The target was the Rap1a immunity protein domain-containing protein from Comamonas.

Target sequence: MKTFISILMLLACGAVAAQPAPKLNERLLRAALEDSLKDADSAKFKNIRYKPSEVGLWKMCGQVNAKNGYGAYSGFERFIGFAIKNQGEPLQYLVLSIGEAAESLCAKDGLN

Starting minibinder sequence: SNDRIRKIVFIFKSFLGSSDKQAAKFLSILESGDESTVNEILEIFEYTIKEYLEKRKAKEEKKQ

The two are predicted to dock like this:
Amino acid sequence: MKTFISILMLLACGAVAAQPAPKLNERLLRAALEDSLKDADSAKFKNIRYKPSEVGLWKMCGQVNAKNGYGAYSGFERFIGFAIKNQGEPLQYLVLSIGEAAESLCAKDGLN
Amino acid sequence: SNDRIRKIVFIFKSFLGSSDKQAAKFLSILESGDESTVNEILEIFEYTIKEYLEKRKAKEEKKQ
């Protein structure tokens, strides 16, 4: 009898869990990185992870590798930012940090 | 406040090398987001600045 009430309360808490992140749009993510990369159009991505922040907003971590000023890929770097999707509005990305600080912050949140 | 938000945007542009377009998106989130969103962004900046200063301090010690 008492155990059934506890199970229902756990299920109700799960029902208010965060909404799923939007599908990755690599073209929009490249556009968000144009200021940070020499050749954002060449960018390759892997290990994209999300953590809900509020409705329509997800903390985002991932790895990016793009061609440098000599046209060569030099390796994947960590980045941290947000994915933004409000009802009736287009998907947007905001990248806040690339490199060692992003690597540390993403690891701290278990998003590495 | 608007003053705190402007300071955060200034640091974002100056320290992290962001364009006016990214700064505008950043400002929009800060103006429309709740306190928890602002606190997450402040954590990112605090951690980024802290590690940068630690690296600079270590570089100066190697110079000695």

All structures and outcomes below are model predictions, and none was measured experimentally.

## Mutant 1: T37I and E40D

Together, T37I and E40D were a predicted loss for binding. In the parent's third helix, Thr37 hydrogen-bonded to target Glu54 and packed on Leu57, while Glu40 hydrogen-bonded to target Ser53 and lay against Lys59. Isoleucine lacks a hydroxyl and aspartate has a shorter reach, so either may have disrupted this polar patch. The mutant could not be placed reliably.

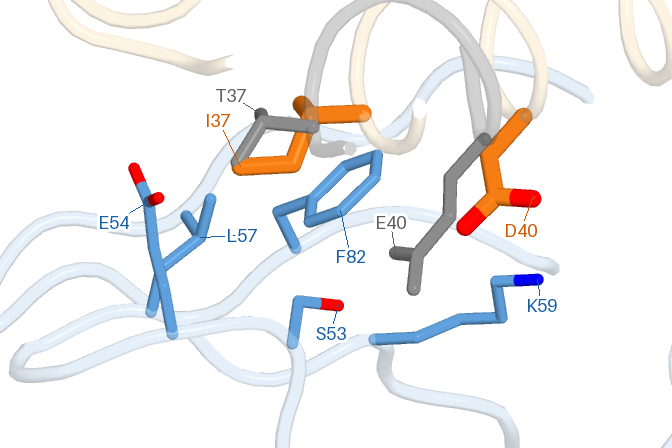
E40D and T37I near target Ser53, Glu54, Leu57 and Lys59, with old side chains gray, new ones orange and target residues blue. Here and below, any dashes link polar atoms that lie close in one sampled model; the description keeps to bonds found in a majority of the models.

## Mutant 2: I41L and T48Q

With I41L and T48Q, modelled engagement with the target faded. In the binder's third helix, Ile41 had packed on target Phe82, and Thr48 had only grazed target Ser97, Ala101 and Leu105. No dependable complex emerged, leaving it unclear whether the altered branching at 41 or the longer side chain at 48 was responsible.

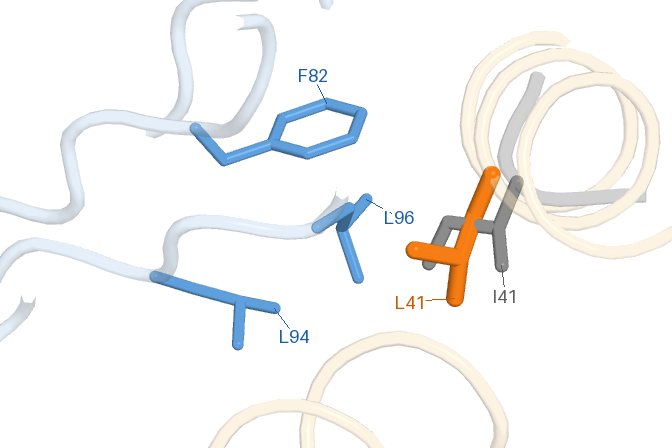
I41L beside target Phe82, Leu94 and Leu96.

## Mutant 3: S36N

The S36N mutant offered no predicted gain or loss. Neither serine nor asparagine at this third-helix position held a steady contact with the target, which probably explains the tolerance. Binder Asp34 picked up packing against target Glu54, but the starting design remained the parent.

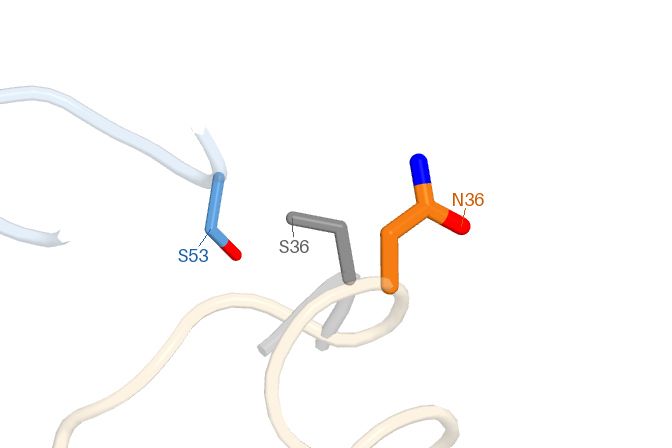
S36N near target Ser53.

## Mutant 4: K25L and D34G

The predicted affinity conferred by K25L and D34G far exceeded that of the parent, and both changes were carried forward. In the binder's second helix, Lys25 had only brushed target residues 92 to 94, whereas Leu25 packed on Ile84, Gln92 and Leu94, a largely nonpolar strand surface suited to leucine. In the following loop, Gly34 kept the backbone hydrogen bond to target Glu54 while removing the negative charge that Asp34 had held nearby.

Binder Gln22 also shifted its hydrogen bonding from the backbone of target Ala32 to that of Tyr93 and Val95. Better packing and relieved repulsion were both plausible contributors, but were not separated.

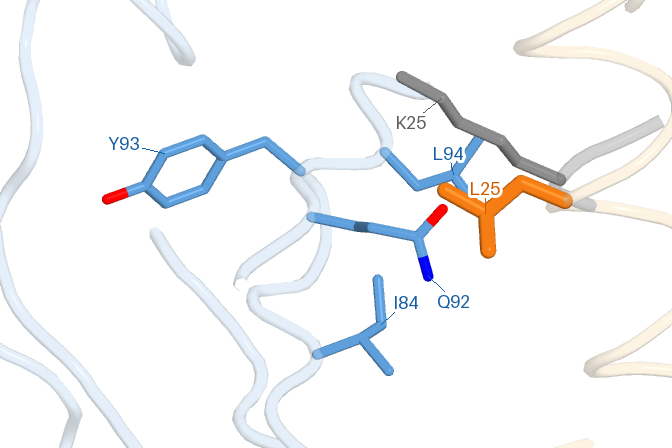
K25L beside target Ile84, Gln92, Tyr93 and Leu94.

## Mutant 5: L16R and I41K

L16R and I41K severely compromised predicted affinity. In the binder's first helix, Arg16 replaced a marginal leucine contact with a hydrogen bond to the backbone of target Leu96. Lys41 formed a salt bridge with target Glu54 and still touched Phe82, but lacked the packing of Ile41 on Leu96. Binder Gln22 and Thr37 lost their bonds to target Val95 and Ser53, respectively. The new polar contacts may not have repaid the cost of putting charges beside a hydrophobic surface.

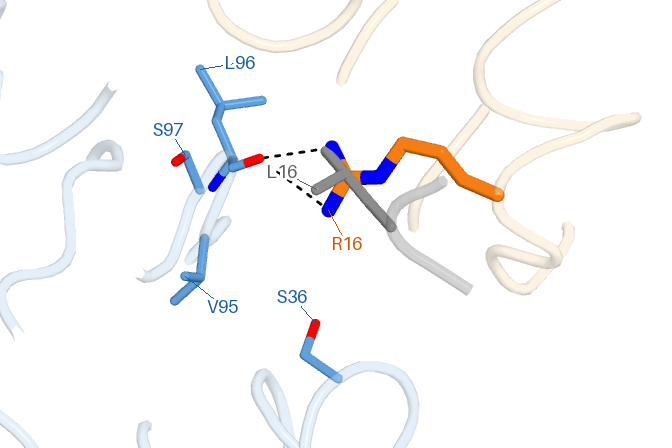
L16R near target Ser36, Val95, Leu96 and Ser97.

## Mutant 6: L16A

L16A appeared inconsequential for predicted binding and was not retained. Binder Leu16 had only skimmed target Asp35 and Leu96, and alanine made no lasting contact. Although binder Phe12 also lost its packing on Leu96, the result suggested that the bulk of Leu16 contributed little.

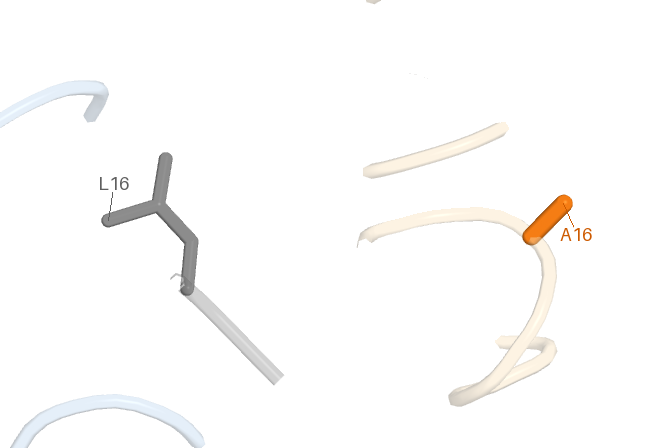
L16A with the old binder laid onto the new pose and no target residue close enough to be drawn.

## Mutant 7: L16I and L25F

The combination of L16I and L25F was a computed setback for binding. Binder Ile16 remained peripheral, much as leucine had been. Phe25 kept the packing on target Ile84 and Gln92 but lost Leu94, and binder Gln22 lost its bond to the backbone of target Val95. The rigid ring may have fitted less well than leucine, although its effect was not isolated.

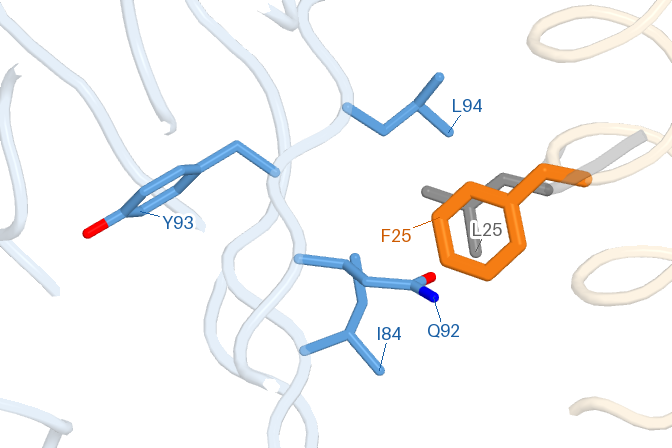
L25F beside target Ile84, Gln92, Tyr93 and Leu94.

## Mutant 8: S18N and F45V

Predicted engagement weakened with S18N and F45V. In the binder's first loop, Asn18 gave up the faint contact of serine with target Asp35. In the third helix, Val45 packed on target Phe82 as well as Leu96, which Phe45 had contacted. The binder adopted a different pose, however, so the added contact did not necessarily mean a better fit, and the local contacts did not explain the loss.

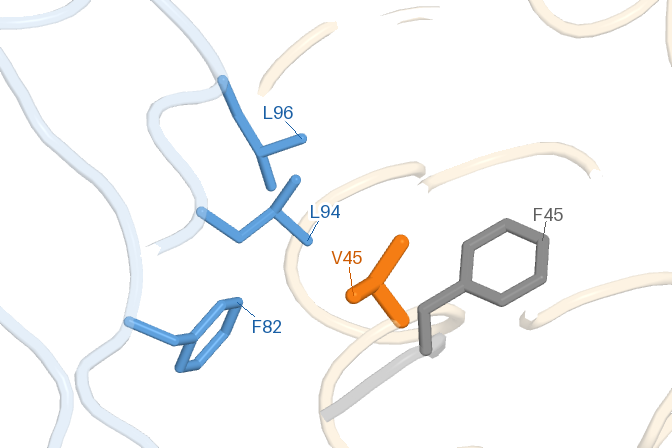
F45V near target Phe82, Leu94 and Leu96, with the old binder laid onto the new pose.

## Mutant 9: Q22I

The Q22I mutant was predicted to bind less well and was dropped. From the binder's second helix, Gln22 had packed on target Ala32 and Leu94 and hydrogen-bonded to the backbone of Tyr93 and Val95. Ile22 packed only on target Asp35, and binder Ser19 lost its backbone bond to that residue. This single change suggested that the site favors an amide able to pair with exposed strand backbone, which a hydrocarbon side chain cannot do.

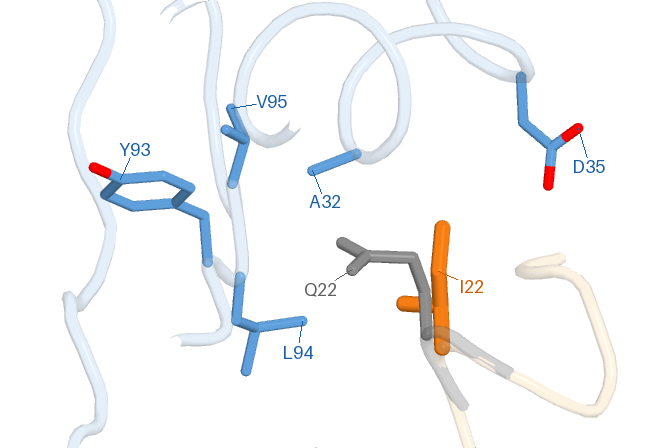
Q22I among target Ala32, Asp35, Tyr93, Leu94 and Val95.

## Mutant 10: I41Y and E51W

With I41Y and E51W, computed affinity trailed far behind that of the parent. Binder Tyr41 stayed on target Phe82 but exchanged Leu96 for Leu94. Further along the third helix, Trp51 kept the packing on target Glu100 and Ala101 but lost the hydrogen bonds of Glu51 to their backbone. Packing shifted elsewhere, and binder Ser19 lost a bond to target Asp35. Bulk and lost hydrogen bonding may have outweighed the removal of a like charge near Glu100.

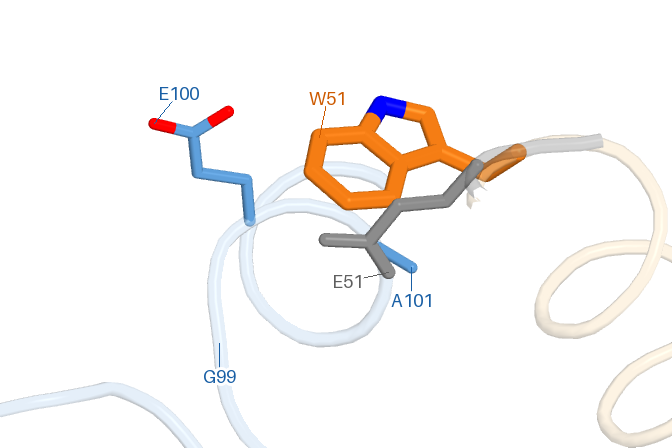
E51W beside target Gly99, Glu100 and Ala101.

## Mutant 11: L16I and T37E

L16I and T37E sharply reduced predicted affinity, and the mutant's placement was uncertain. Binder Leu16 had been peripheral, whereas Thr37 hydrogen-bonded to target Ser53 and packed on Leu57 and Phe82. Glutamate would bring a longer, charged side chain to these nonpolar residues and close to target Glu54, making T37E the likelier, though unproven, cause.

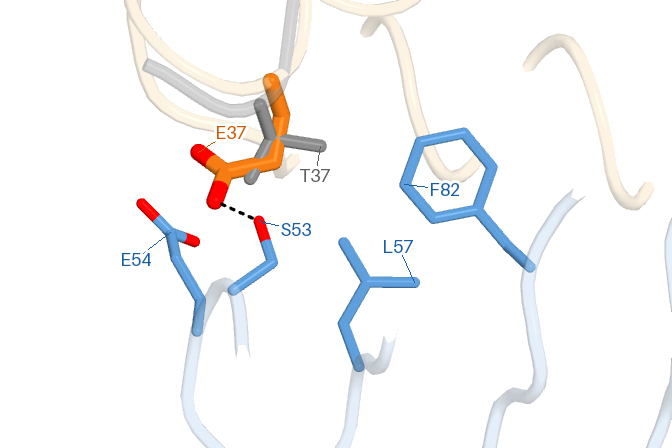
T37E near target Ser53, Glu54, Leu57 and Phe82.

## Mutant 12: E40R and F45M

E40R with F45M appeared strongly detrimental to predicted binding, and no credible pose was obtained. Binder Glu40 had hydrogen-bonded to target Ser53 and formed a salt bridge with Lys59, while Phe45 had packed on target Leu96. Arginine would turn the attraction to Lys59 into repulsion, and the more flexible methionine may also have loosened the packing.

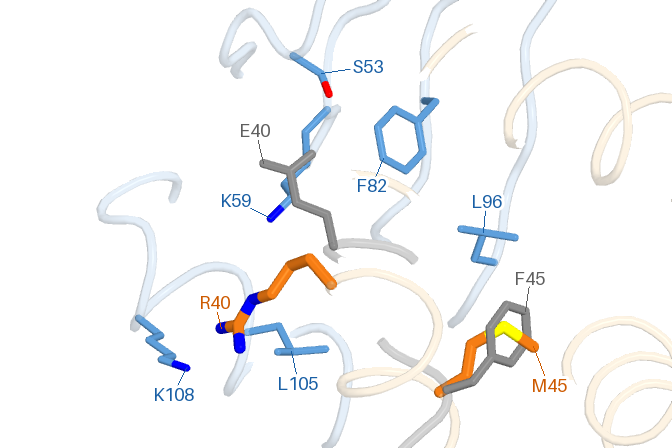
E40R and F45M near target Ser53, Lys59, Phe82 and Leu96, with the mutant laid onto the earlier design's pose.

## Mutant 13: L25F and I44L

Pairing L25F with I44L was a large predicted loss for binding. Binder Leu25 had covered target Ile84, Gln92 and Leu94, and Ile44, in the third helix, had packed among target Ile80, Leu96 and Leu105. Both changes preserved hydrophobicity, so shape may have mattered, but without a trustworthy pose neither could be singled out.

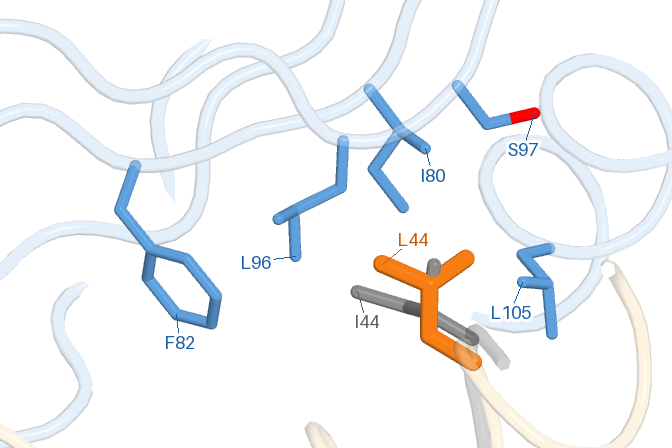
I44L among target Ile80, Phe82, Leu96, Ser97 and Leu105.

## Mutant 14: G33K and Y47M

Modelled engagement strengthened with G33K and Y47M, and this mutant became the parent. In the binder's second loop, Gly33 had scarcely reached target Glu54, whereas Lys33 formed a salt bridge with it and packed on both Glu54 and Leu57. Lysine suits such a site by combining a nonpolar stem with a positive tip. In the third helix, Met47 kept the packing of tyrosine on target Leu105 but lost Ser104.

Binder Ile44 gained contact with target Phe82, while Ile29, Thr37 and Ile41 each gave up an interaction. The new lysine contacts offered a plausible explanation, but neither change was tested alone.

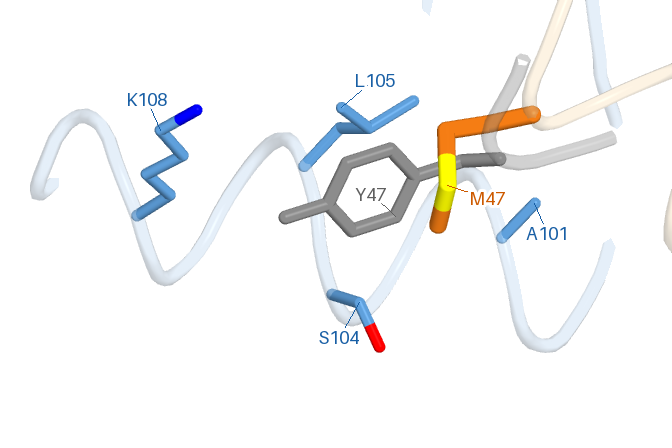
Y47M beside target Ala101, Ser104, Leu105 and Lys108.

## Mutant 15: F12Y and I29V

The mutant carrying F12Y and I29V was predicted to bind more weakly and was set aside. In the binder's first helix, Tyr12 preserved the packing on target Leu94 and Leu96 and added a hydrogen bond to the backbone of Val95. In the second helix, the shorter Val29 kept target Ile84 but lost Leu94. That lost packing, or the cost of burying a hydroxyl, may have outweighed the new bond.

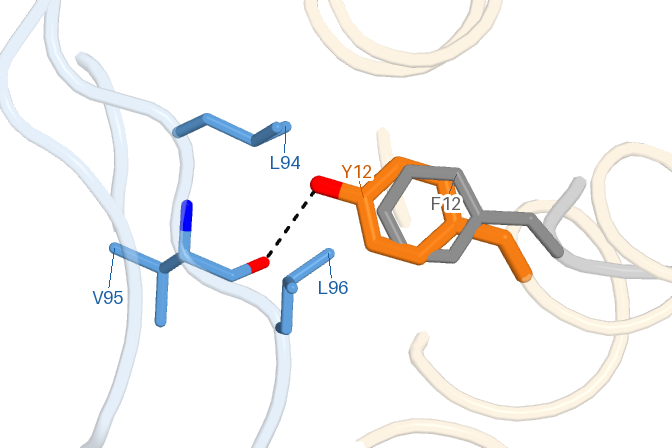
F12Y beside target Leu94, Val95 and Leu96.

## Mutant 16: E40R and E43Y

The affinity predicted for E40R with E43Y fell far short of the parent's, and the binding mode was unresolved. Binder Glu40 and Glu43, both in the third helix, had formed salt bridges with target Lys59 and Lys108, respectively. Neither replacement could preserve its pairing. Although Glu40 lay near target Asp109, all mutants that altered it scored as weaker binders in the models, consistent with a preference for glutamate, though each carried a second change.

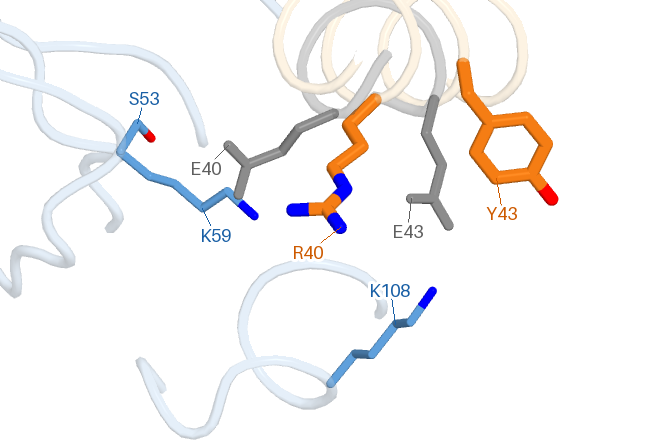
E40R and E43Y near target Ser53, Lys59 and Lys108, with the mutant laid onto the earlier design's pose.

## Mutant 17: Q22M and L25M

Q22M and L25M greatly impaired predicted affinity and left no well-defined complex. Methionine could not reproduce the hydrogen bonds of binder Gln22 to the backbone of target Tyr93 and Val95, echoing Q22I. At 25, it may also have fitted target Ile84 and Leu94 less snugly than leucine.

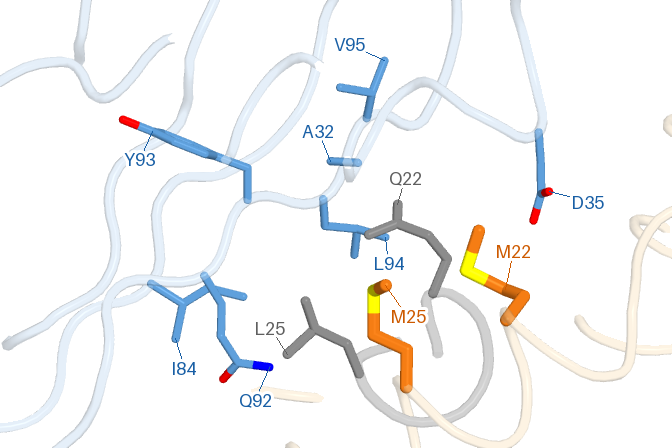
Q22M and L25M near target Ala32, Ile84, Gln92, Tyr93, Leu94 and Val95.

## Mutant 18: G34N

G34N appeared beneficial to predicted binding and was retained. Binder Asn34 made the same backbone hydrogen bond to target Glu54 as glycine, so the contacts did not explain the gain. Asparagine may have steadied the loop without restoring the negative charge of the original aspartate.

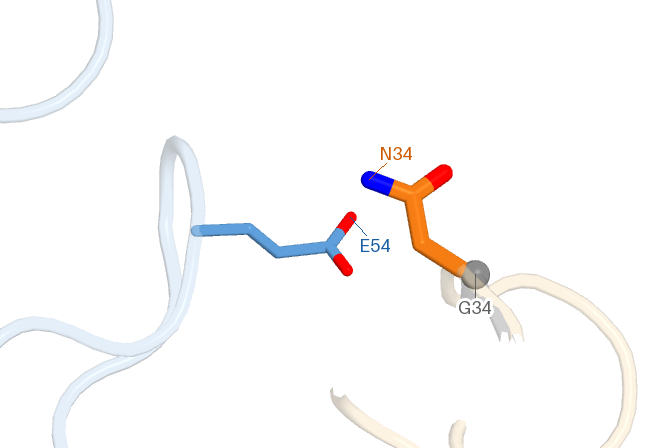
G34N beside target Glu54.

## Final design

The best design carried K25L, G33K, D34N and Y47M relative to the start. It was predicted to bind far better, with a confidently modelled interface.

Final sequence: SNDRIRKIVFIFKSFLGSSDKQAALFLSILESKNESTVNEILEIFEMTIKEYLEKRKAKEEKKQ

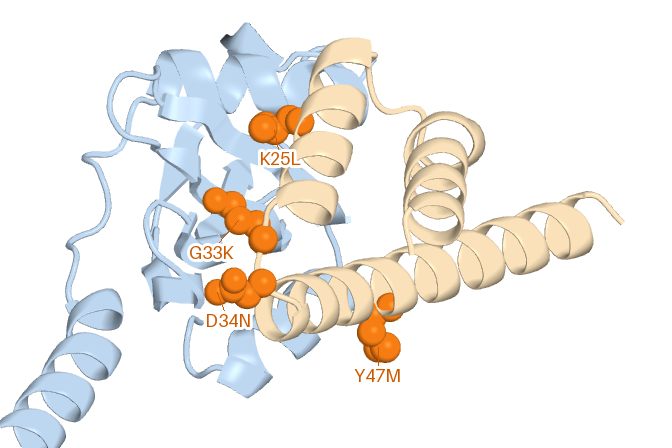
The whole final complex, with the target pale blue, the binder pale orange and side chains that differ from the start as orange spheres.

The predictions favored a hydrophobic core against the target's strands. Binder Phe12 and Phe26 covered target Leu94 and Leu96, Leu25 and Ile29 covered Ile84 and Leu94, and Ile41 rested on Phe82. Binder Ile44 packed among target Ile80, Phe82, Leu96 and Leu105, with Met47 also on Leu105. Mutants that reshaped positions 25, 29, 41 or 44 away from these residues were predicted to be weaker, even with conservative replacements, although the changes always came in pairs.

Around that core, the models favored matched polar groups. The clearest case was glutamine at binder position 22, bonding to the backbone of target Tyr93 and Val95. Binder Ser19 bonded to target Asp35, Glu40 to Ser53 and Lys59, and Glu51 to the backbone of Glu100 and Ala101. Near target Glu54, the favored binder residues were lysine at 33, neutral asparagine at 34 and a small hydroxyl-bearing threonine at 37. Lys33 still packed there in the final model, although its salt bridge was no longer evident.

Binder positions 16 and 36 tolerated alanine and asparagine, respectively, without predicted benefit. The predictions argued against nonpolar residues at 22, added negative charge near target Glu54, positive charge facing target Lys59, and charged or bulky side chains at 41.